# Substitutions in a minibinder against a Marinomonas GCN5-related N-acetyltransferase

The target was a GCN5-related N-acetyltransferase from Marinomonas.

Target sequence: MTPILRTTELIDIDKITALNCMSNPFPWSDRLIKESILNRVSWVLESTSNDSDDGKVVAWLVASSICGQSELELVLVDKAERRKGYAESLLLVWKQWALEHQHDELQLEVRESNNGAIRLYKKMGFEEVGRRKNYYTNDSGKEAACLMSLFLK

Starting binder sequence: SEVKRLIAEADAILADPDSPYNDVFYMMGAIVENIPDEAKKEAVKEKLRELMQRYRDEGYSIAYFDPDDPEARELIKELYEEFKALAQ

Here is the predicted structure of the unmutated complex.
């Protein structure tokens, strides 16, 4: 079953709120979700079925777009739908969108210990451009963020 | 003017000590888009890109908000004042 990848619409709010509540360790507020649909760029992966009650948002990606720069703000995948390439699909759509809309740079932050995500971002063309000490919390206190950029021009 | 209205909104964000101060970046982006003179718009746009890079050079990002980080708040205030001086 291949989910539908599309731009987020306001009608998606309830399904995104459900995904956020169940699968985001630091859930966004309802207000922030609505504001992000209105003033950011975002995409959903929506499961399909022959029954209208079966449709749900299984992944969501949100990024800023300011003066030709776009920063990843959130990527969520339903806990039950992991390891199906959904995050990568959304990231590639984000990259393609930025190219089509004449962006100069994509930006993100990632835990320095998240080697799997860092490897994926490097495969996409991201480079490490800096670090923020004590950015993330972990079991031993704090952990640095790896700041990465993909330069499109 | 829409630029003046948006500047007033950005000022209010920074005057509120409990505000999500990183929202000022979205306001600065909106101000640029509403500058009617194209040459000025491009100059202010280039300045905003420089200011955003300086913020990242200090290890911050637009997605980052920590209400207990007074250094980030002070840096954004400094960057915004540089922006406003050019955008007005």
């Amino acid at each position: 079953m291949t989910p539908i990848l599309r731009t987020t619409e306001l009608i998606d709010i309830d399904k995104i709120t459900a995904l956020n509540c169940m699968s985001n360790p630091f859930p966004w507020s309802d207000r922030l979700i609505k504001e992000s649909i209105l003033n950011r760029v975002s995409w959903v992966l929506e499961s399909t079925s022959n029954d209208s009650d079966d449709g749900k948002v299984v992944a969501w990606l949100v990024a800023s777009s300011i003066c030709g720069q776009s920063e990843l703000e959130l990527v969520l995948v339903d806990k039950a739908e992991r390891r199906k390439g959904y995050a990568e699909s959304l990231l590639l759509v984000w990259k393609q969108w930025a190219l089509e809309h004449q962006h100069d740079e994509l930006q993100l932050e990632v835990r320095e210990s998240n080697n799997g995500a860092i490897r994926l971002y490097k495969k996409m063309g991201f480079e490490e451009v800096g670090r923020r000490k004590n950015y993330y919390t972990n079991d031993s206190g704090k952990e640095a963020a790896c700041l990465m950029s993909l330069f499109l021009k | 003017s829409e630029v003046k209205r948006l500047i007033a909104e950005a000022d209010a964000i920074l005057a509120d000590p409990d505000s999500p101060y990183n929202d000022v970046f979205y306001m600065m982006g909106a101000i640029v888009e509403n500058i009617p003179d194209e040459a000025k718009k491009e100059a202010v746009k280039e300045k905003l890109r420089e200011l955003m890079q300086r913020y990242r050079d200090e290890g911050y990002s637009i997605a980052y908000f920590d209400p207990d980080d007074p250094e980030a708040r002070e840096l954004i205030k400094e960057l915004y004042e540089e922006f406003k001086a050019l955008a007005q």

Every structure and outcome described here was computed, and no affinity was measured.

## Helix 2 and the target's Arg40

The first candidate changed the binder's Tyr26 to Lys, and my guess from the prediction was that this weakened binding. In helix 2 of the starting design, the baseline at this point, the tyrosine lay against the target's Arg40, Ser64 and Ile66 and hydrogen-bonded to its Glu73. Lysine gave all that up for contact with the target's Asn39, including a backbone hydrogen bond. A flexible, charged chain was probably a poor substitute for a ring beside arginine.

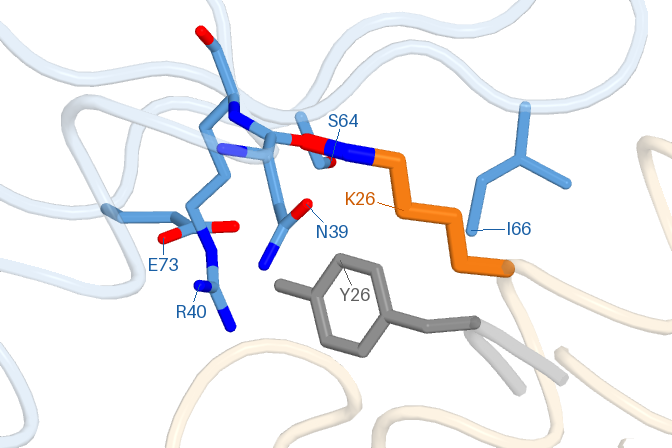
Tyr26 to Lys near the target's Asn39, Arg40, Ser64, Ile66 and Glu73, with the old side chain gray, the new one orange and target residues blue. Here and below, any dashes link polar atoms that lie close in one sampled model; the text counts only contacts that most of the models share.

With Tyr26 to Asn and Met52 to Lys together, the predicted hold on the target became much looser. The candidate could not be placed reliably, so there were no new contacts to read. It lacked both the ring and the helix 3 methionine that had rested on the target's Ile66 and Gln69, and either loss could have mattered.

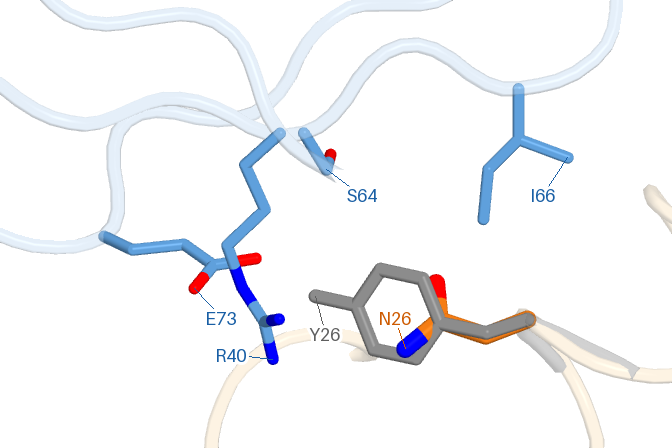
Tyr26 to Asn, laid onto the earlier design's pose, with the target's Arg40, Ser64, Ile66 and Glu73.

## Helix 3 and the loop that follows

For Arg56 to Leu with Ala63 to Tyr, modelled binding deteriorated sharply relative to the baseline, and no dependable arrangement emerged. The binder's Arg56, in helix 3, had touched the target's Gln107 and hydrogen-bonded to its Ser149, a bond leucine's side chain cannot make. Ala63, in the loop, sat against the target's Glu71 and Glu73, where tyrosine may have been too bulky. I could not separate the two effects.

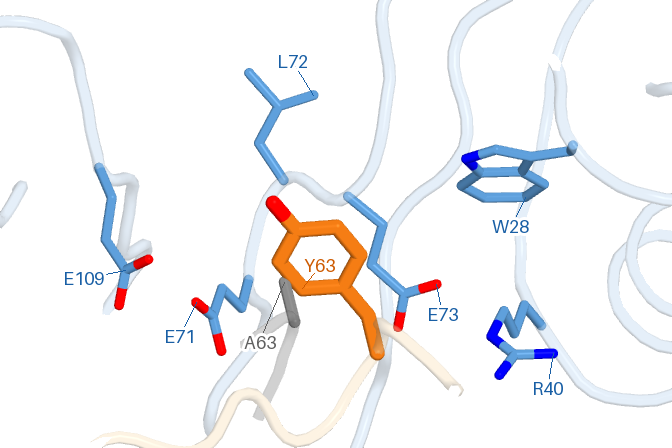
Ala63 to Tyr with the target's Trp28, Arg40, Glu71, Leu72, Glu73 and Glu109.

Arg56 to Glu, on its own, was expected to weaken binding greatly. The model could not settle on a complex. Besides shortening the side chain that had reached the target's Gln107 and Ser149, the substitution put a negative charge near the target's Glu71, so repulsion seemed a reasonable explanation.

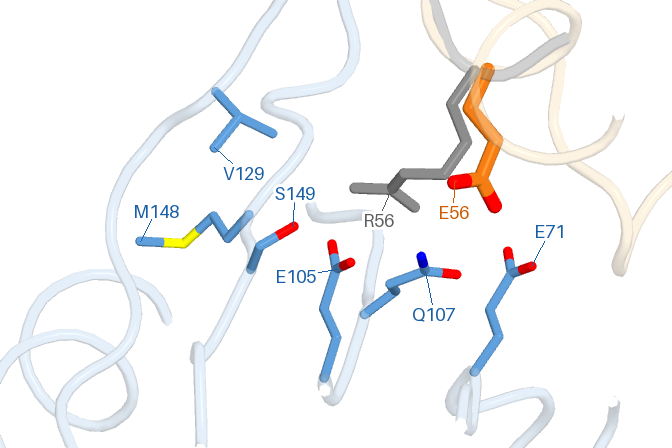
Arg56 to Glu, laid onto the earlier design's pose, with target residues including Glu71, Glu105, Gln107 and Ser149.

The next candidate took Leu48 to Glu, and its computed grip was far looser. Its position on the target was uncertain too. The leucine, in helix 3, had leaned on the target's Cys67, and I suspected that this nonpolar contact could not accommodate a carboxylate, which is costly to shield from water.

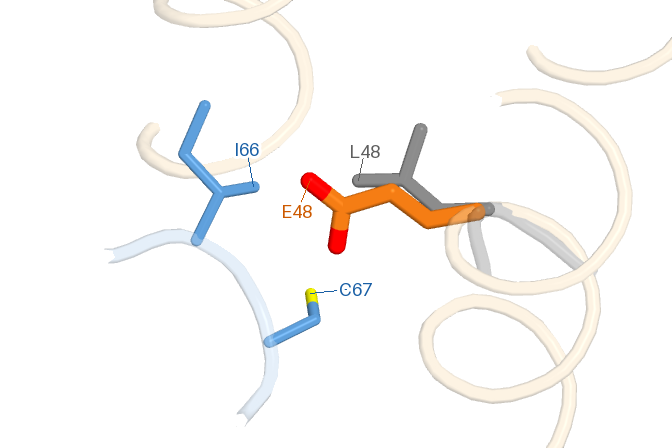
Leu48 to Glu, laid onto the earlier design's pose, with the target's Ile66 and Cys67.

When Arg56 to Tyr was combined with Tyr60 to Phe, predicted binding fell below the baseline. Tyr56 exchanged arginine's partners for contact and a hydrogen bond with the target's Glu71, plus a backbone bond to its Arg132. In the loop, Phe60 made a backbone bond to that arginine, against which Tyr60 had rested. The binder's Ile62 also lost its backbone bond to the target's Glu71, so the new interactions came at a price.

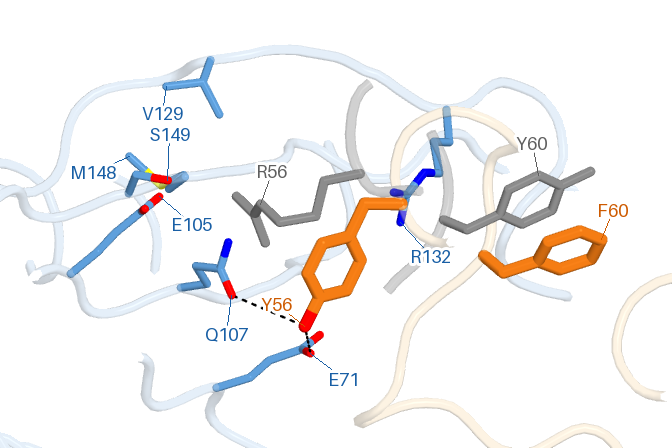
Arg56 to Tyr and Tyr60 to Phe with target residues including Glu71, Gln107, Arg132 and Ser149.

Arg56 to Tyr alone was also predicted to weaken binding. The tyrosine again hydrogen-bonded to the target's Glu71, this time lying against its Arg132, and the binder's Ile62 again lost its backbone bond. The phenylalanine was therefore not needed for a decline. Leucine, glutamate and tyrosine all removed a long, positive side chain from acidic surroundings, which may have been their common problem.

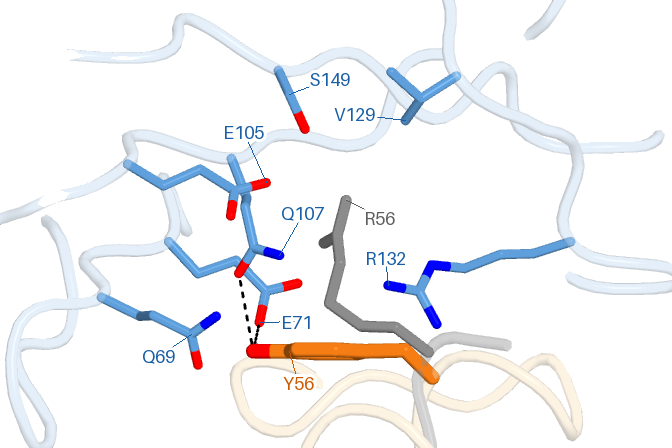
Arg56 to Tyr with target residues including Gln69, Glu71, Gln107, Arg132 and Ser149.

## Helix 2 and the loop near the target's Tyr135

Changing Tyr26 to His tightened the modelled hold, and this candidate became the baseline. Histidine kept the tyrosine's contacts with the target's Arg40, Ser64 and Ile66, and its hydrogen bond to the target's Glu73. Elsewhere, the binder's Asp23 gained a salt bridge to the target's Arg40, while the binder's Arg49 and Arg56 engaged the target's Gln69, Arg56 leaving its earlier partners. A smaller polar ring perhaps let the binder settle better. The salt bridge alone was not enough, having also appeared with Lys26.

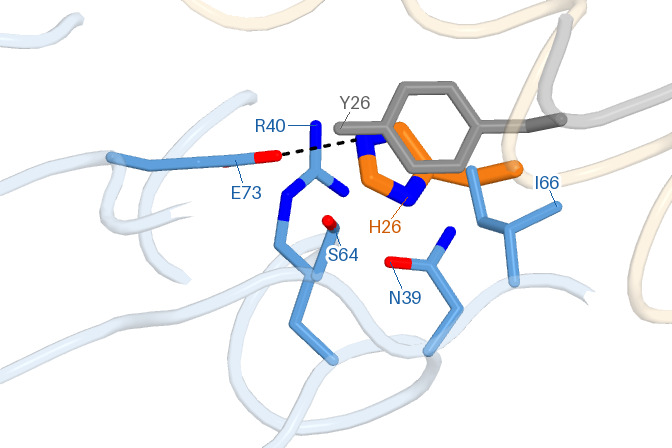
Tyr26 to His with the target's Asn39, Arg40, Ser64, Ile66 and Glu73.

With Lys45 to Leu and Tyr64 to Asn, computed binding declined from the new baseline. In helix 3, leucine touched the target's Cys67 just as lysine had. The loop tyrosine had only grazed the target's Tyr135, and asparagine merely brushed that residue and the target's Glu109. The binder's Arg49 lost contact with the target's Gln69, but these small shifts did not clearly explain the result.

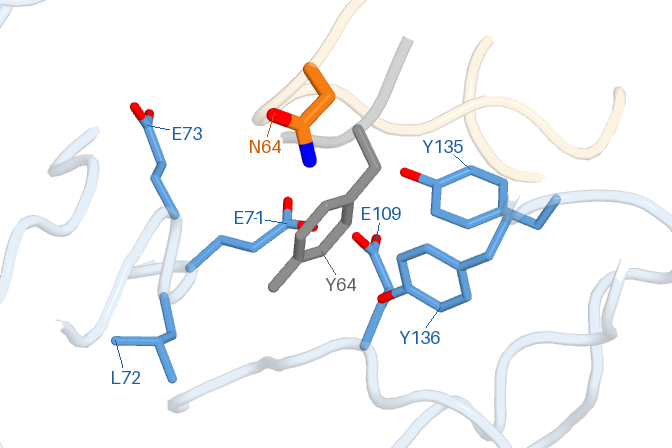
Tyr64 to Asn with target residues including Glu73, Glu109 and Tyr135.

Asp23 to Glu together with Tyr64 to His was expected to strengthen binding, and both were carried into the baseline. Glu23, in helix 2, kept the salt bridge to the target's Arg40, although it also approached the like charge of the target's Glu35. His64 only skimmed the target's Glu73, Glu109 and Tyr135. The longer acid might have reached the arginine more comfortably, but the contacts showed no obvious gain, and neither substitution was tested alone.

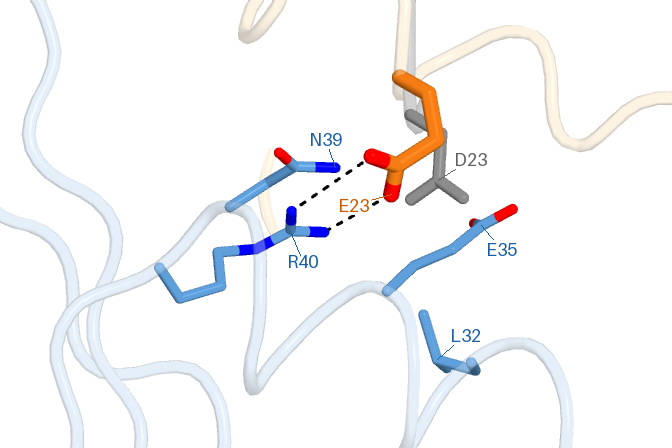
Asp23 to Glu with the target's Leu32, Glu35, Asn39 and Arg40.

## Around the target's Cys67 and Gln69

The substitution Arg49 to Gly left the predicted hold far looser. From helix 3, the arginine had hydrogen-bonded to the backbone of the target's Cys67, lain against that residue and Gln69, and formed a salt bridge with the target's Asp104. Glycine made no lasting contact, and the binder's Leu48 came away from the cysteine too. This looked like the loss of an anchor, possibly compounded by glycine's tendency to destabilize helices.

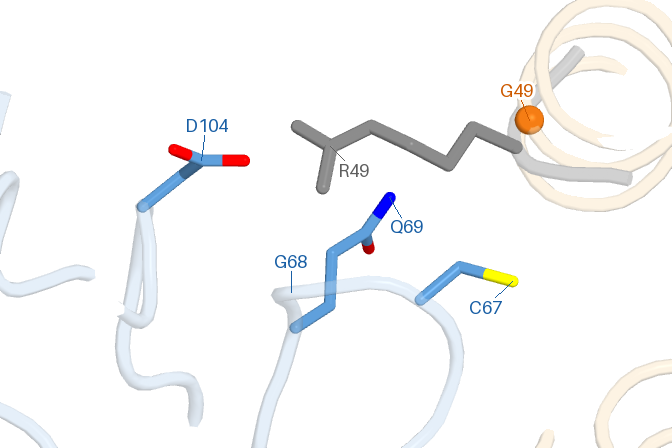
Arg49 to Gly with the target's Cys67, Gly68, Gln69 and Asp104.

For Arg56 to Tyr paired with Ser61 to Lys, modelled binding dropped steeply. In this baseline, Arg56 hydrogen-bonded to the target's Gln69 and Gln107, whereas tyrosine only rested on the latter. In the loop, Ser61's hydrogen bond to the target's Glu109 gave way to lysine lying along the target's Glu71, Glu109 and Leu147 without a salt bridge. New backbone bonds from the binder's loop apparently did not compensate. Tyr56 had already fared poorly, so the lysine's share remained uncertain.

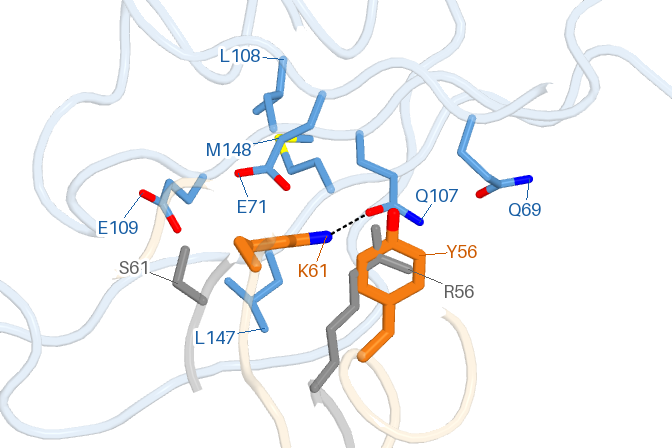
Ser61 to Lys and Arg56 to Tyr with target residues including Gln69, Glu71, Gln107, Glu109 and Leu147.

My reading of the prediction for Gly29 to Glu was that it weakened binding. The glycine, in helix 2, had scarcely reached the target's Ile66. Glutamate pressed against that residue and hydrogen-bonded to the backbone of the target's Cys67, but the binder's Val32 lost its contact with the cysteine. Filling the space may have displaced a useful nonpolar contact with a charged group.

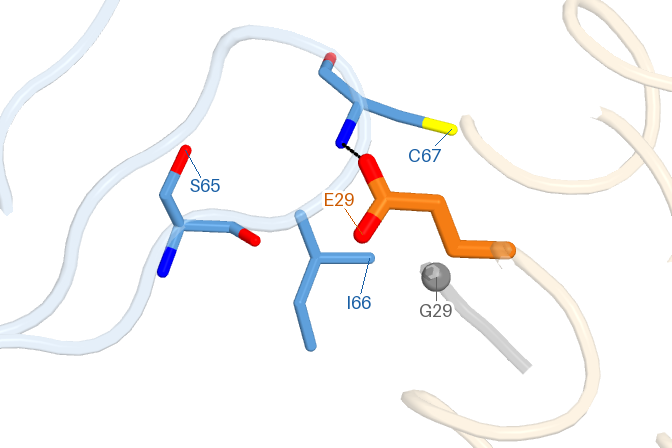
Gly29 to Glu with the target's Ser65, Ile66 and Cys67.

Taking Met52 to Arg loosened the computed grip a great deal. Arginine kept methionine's contact with the target's Ile66 and added hydrogen bonds to that residue's backbone and the target's Gln69, along with a salt bridge to its Glu71. However, the binder's His26 lost the isoleucine and its Arg56 lost the glutamine. I inferred that a positive charge here disturbed its neighbors and suited the site less than methionine did, which also fitted the earlier candidate containing Lys52.

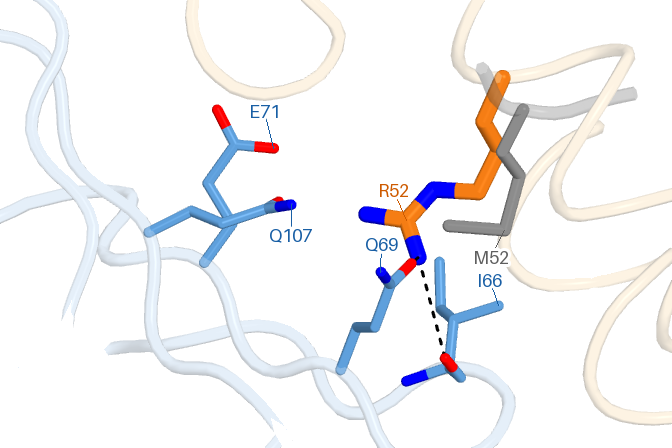
Met52 to Arg with the target's Ile66, Gln69, Glu71 and Gln107.

## The target's Arg40, Tyr135 and Cys67

With His26 to Phe, predicted binding fell far below the baseline. Phenylalanine still lay against the target's Arg40, Ser64 and Ile66, but could not reproduce the hydrogen bond that histidine now made to the arginine. The binder's Arg49 also left the target's Gln69. Taken with tyrosine, lysine and asparagine, this suggested that the position needed both a ring and a hydrogen-bonding group.

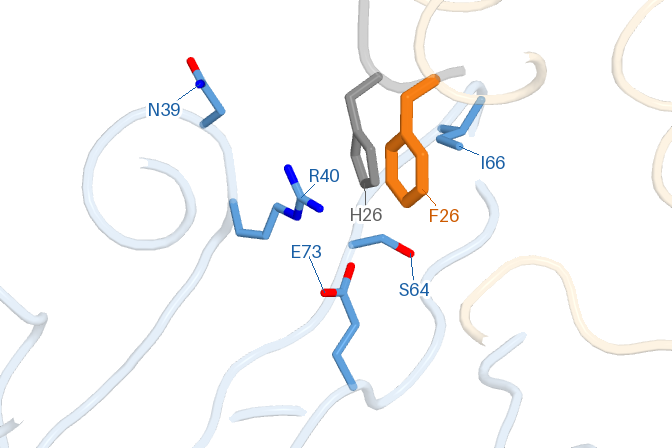
His26 to Phe with the target's Asn39, Arg40, Ser64, Ile66 and Glu73.

Reversing a charge with Glu23 to Arg was expected to weaken binding. Glutamate had paired with the target's Arg40 while sitting close to its Glu35. Arginine instead paired with Glu35 and came close to the target's Arg31. Each thus had an attraction and a repulsion, and I took the pairing with Arg40, which aspartate could also make, to be the more useful.

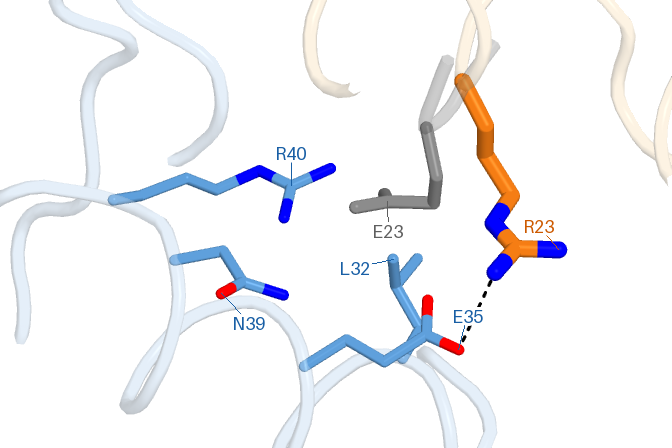
Glu23 to Arg with the target's Leu32, Glu35, Asn39 and Arg40.

Lys45 to Asn with His64 to Leu made the modelled hold much looser. Asn45 still touched the target's Cys67, and Leu64 sat more fully against the target's Glu109 and Tyr135 than histidine had, with a backbone bond to the tyrosine. Meanwhile the binder's Val32 left the cysteine, its Arg49 left the target's Gln69, and its Tyr60 lost a backbone bond to the target's Arg132. Those losses may have outweighed the gains, but I could not assign them to either substitution.

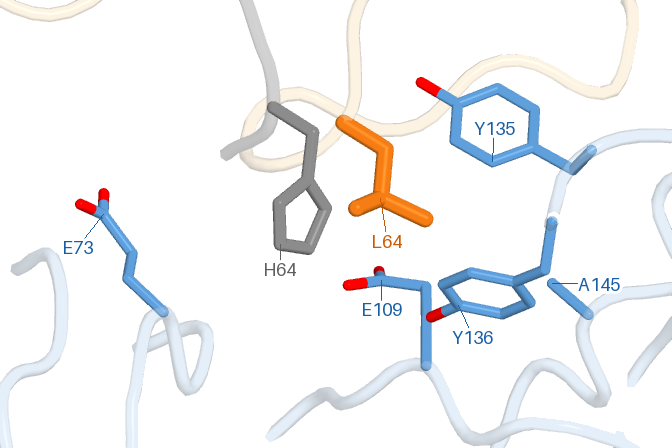
His64 to Leu with the target's Glu73, Glu109, Tyr135, Tyr136 and Ala145.

For Leu48 to Val, computed binding improved on the baseline, and the substitution was kept. Leucine had touched the target's Ile66 and Cys67, while valine touched only the cysteine. In the binder's loop, Ala63 and His64 came to rest against the target's Glu73. Unlike glutamate, valine kept the position nonpolar, and its smaller size may have let the binder seat more closely elsewhere.

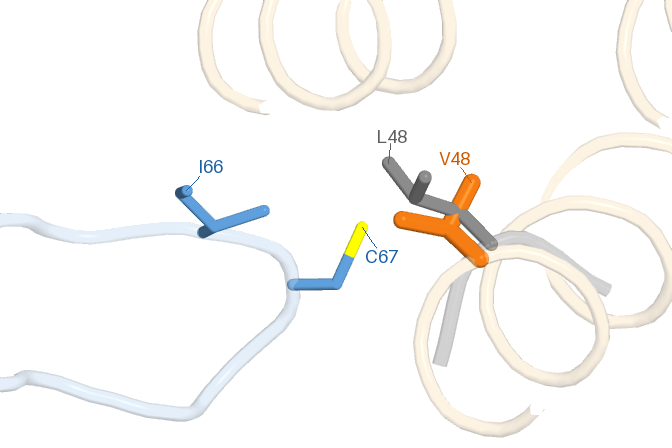
Leu48 to Val with the target's Ile66 and Cys67.

## What the target asked of a binder

The best design overall carried Asp23 to Glu, Tyr26 to His, Leu48 to Val and Tyr64 to His. It was predicted to bind far better than the starting design, and its interface was modelled with confidence.

Final binder sequence: SEVKRLIAEADAILADPDSPYNEVFHMMGAIVENIPDEAKKEAVKEKVRELMQRYRDEGYSIAHFDPDDPEARELIKELYEEFKALAQ

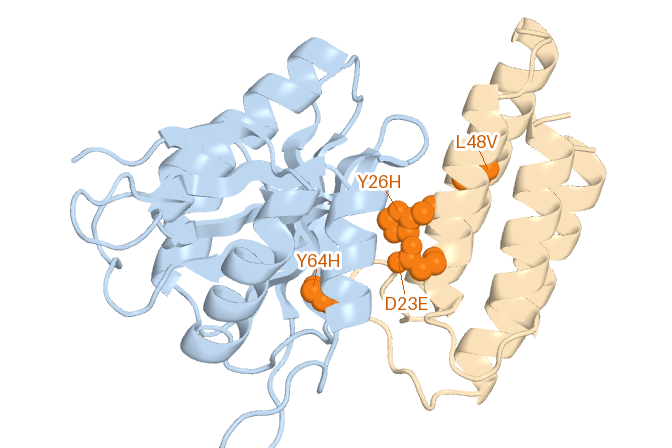
The whole final complex, with the target pale blue, the binder pale orange and side chains that differ from the start as orange spheres.

On the binder's helix 2, the predictions favored a polar ring at position 26, preferably histidine, against the target's Arg40, Ser64 and Ile66, and an acid at 23 to pair with the arginine. Around the target's Ile66 and Cys67, they favored nonpolar binder side chains, valine at 48 and methionine at 52, with glycine preferred to glutamate at 29. The binder's Val32 and Lys45 also touched the cysteine, though neither was varied alone.

In helix 3, they favored keeping both Arg49, which held the target's Cys67 backbone and Asp104, and Arg56, which finally engaged the target's Gln69, Glu71, Gln107 and Arg132 backbone. The binder's loop retained Tyr60, Ser61, Ala63 and His64 along the target's Arg132, Glu109, Tyr135, Glu71 and Glu73, but those preferences were less certain because they were tested only in pairs.

The predictions argued against acids at binder positions 29, 48 and 56, positive charges at 23, 26 and 52, a ring without a polar group at 26, and giving up either helix 3 arginine. They generally favored preserving the existing network over adding a local bond that cost neighboring residues their contacts.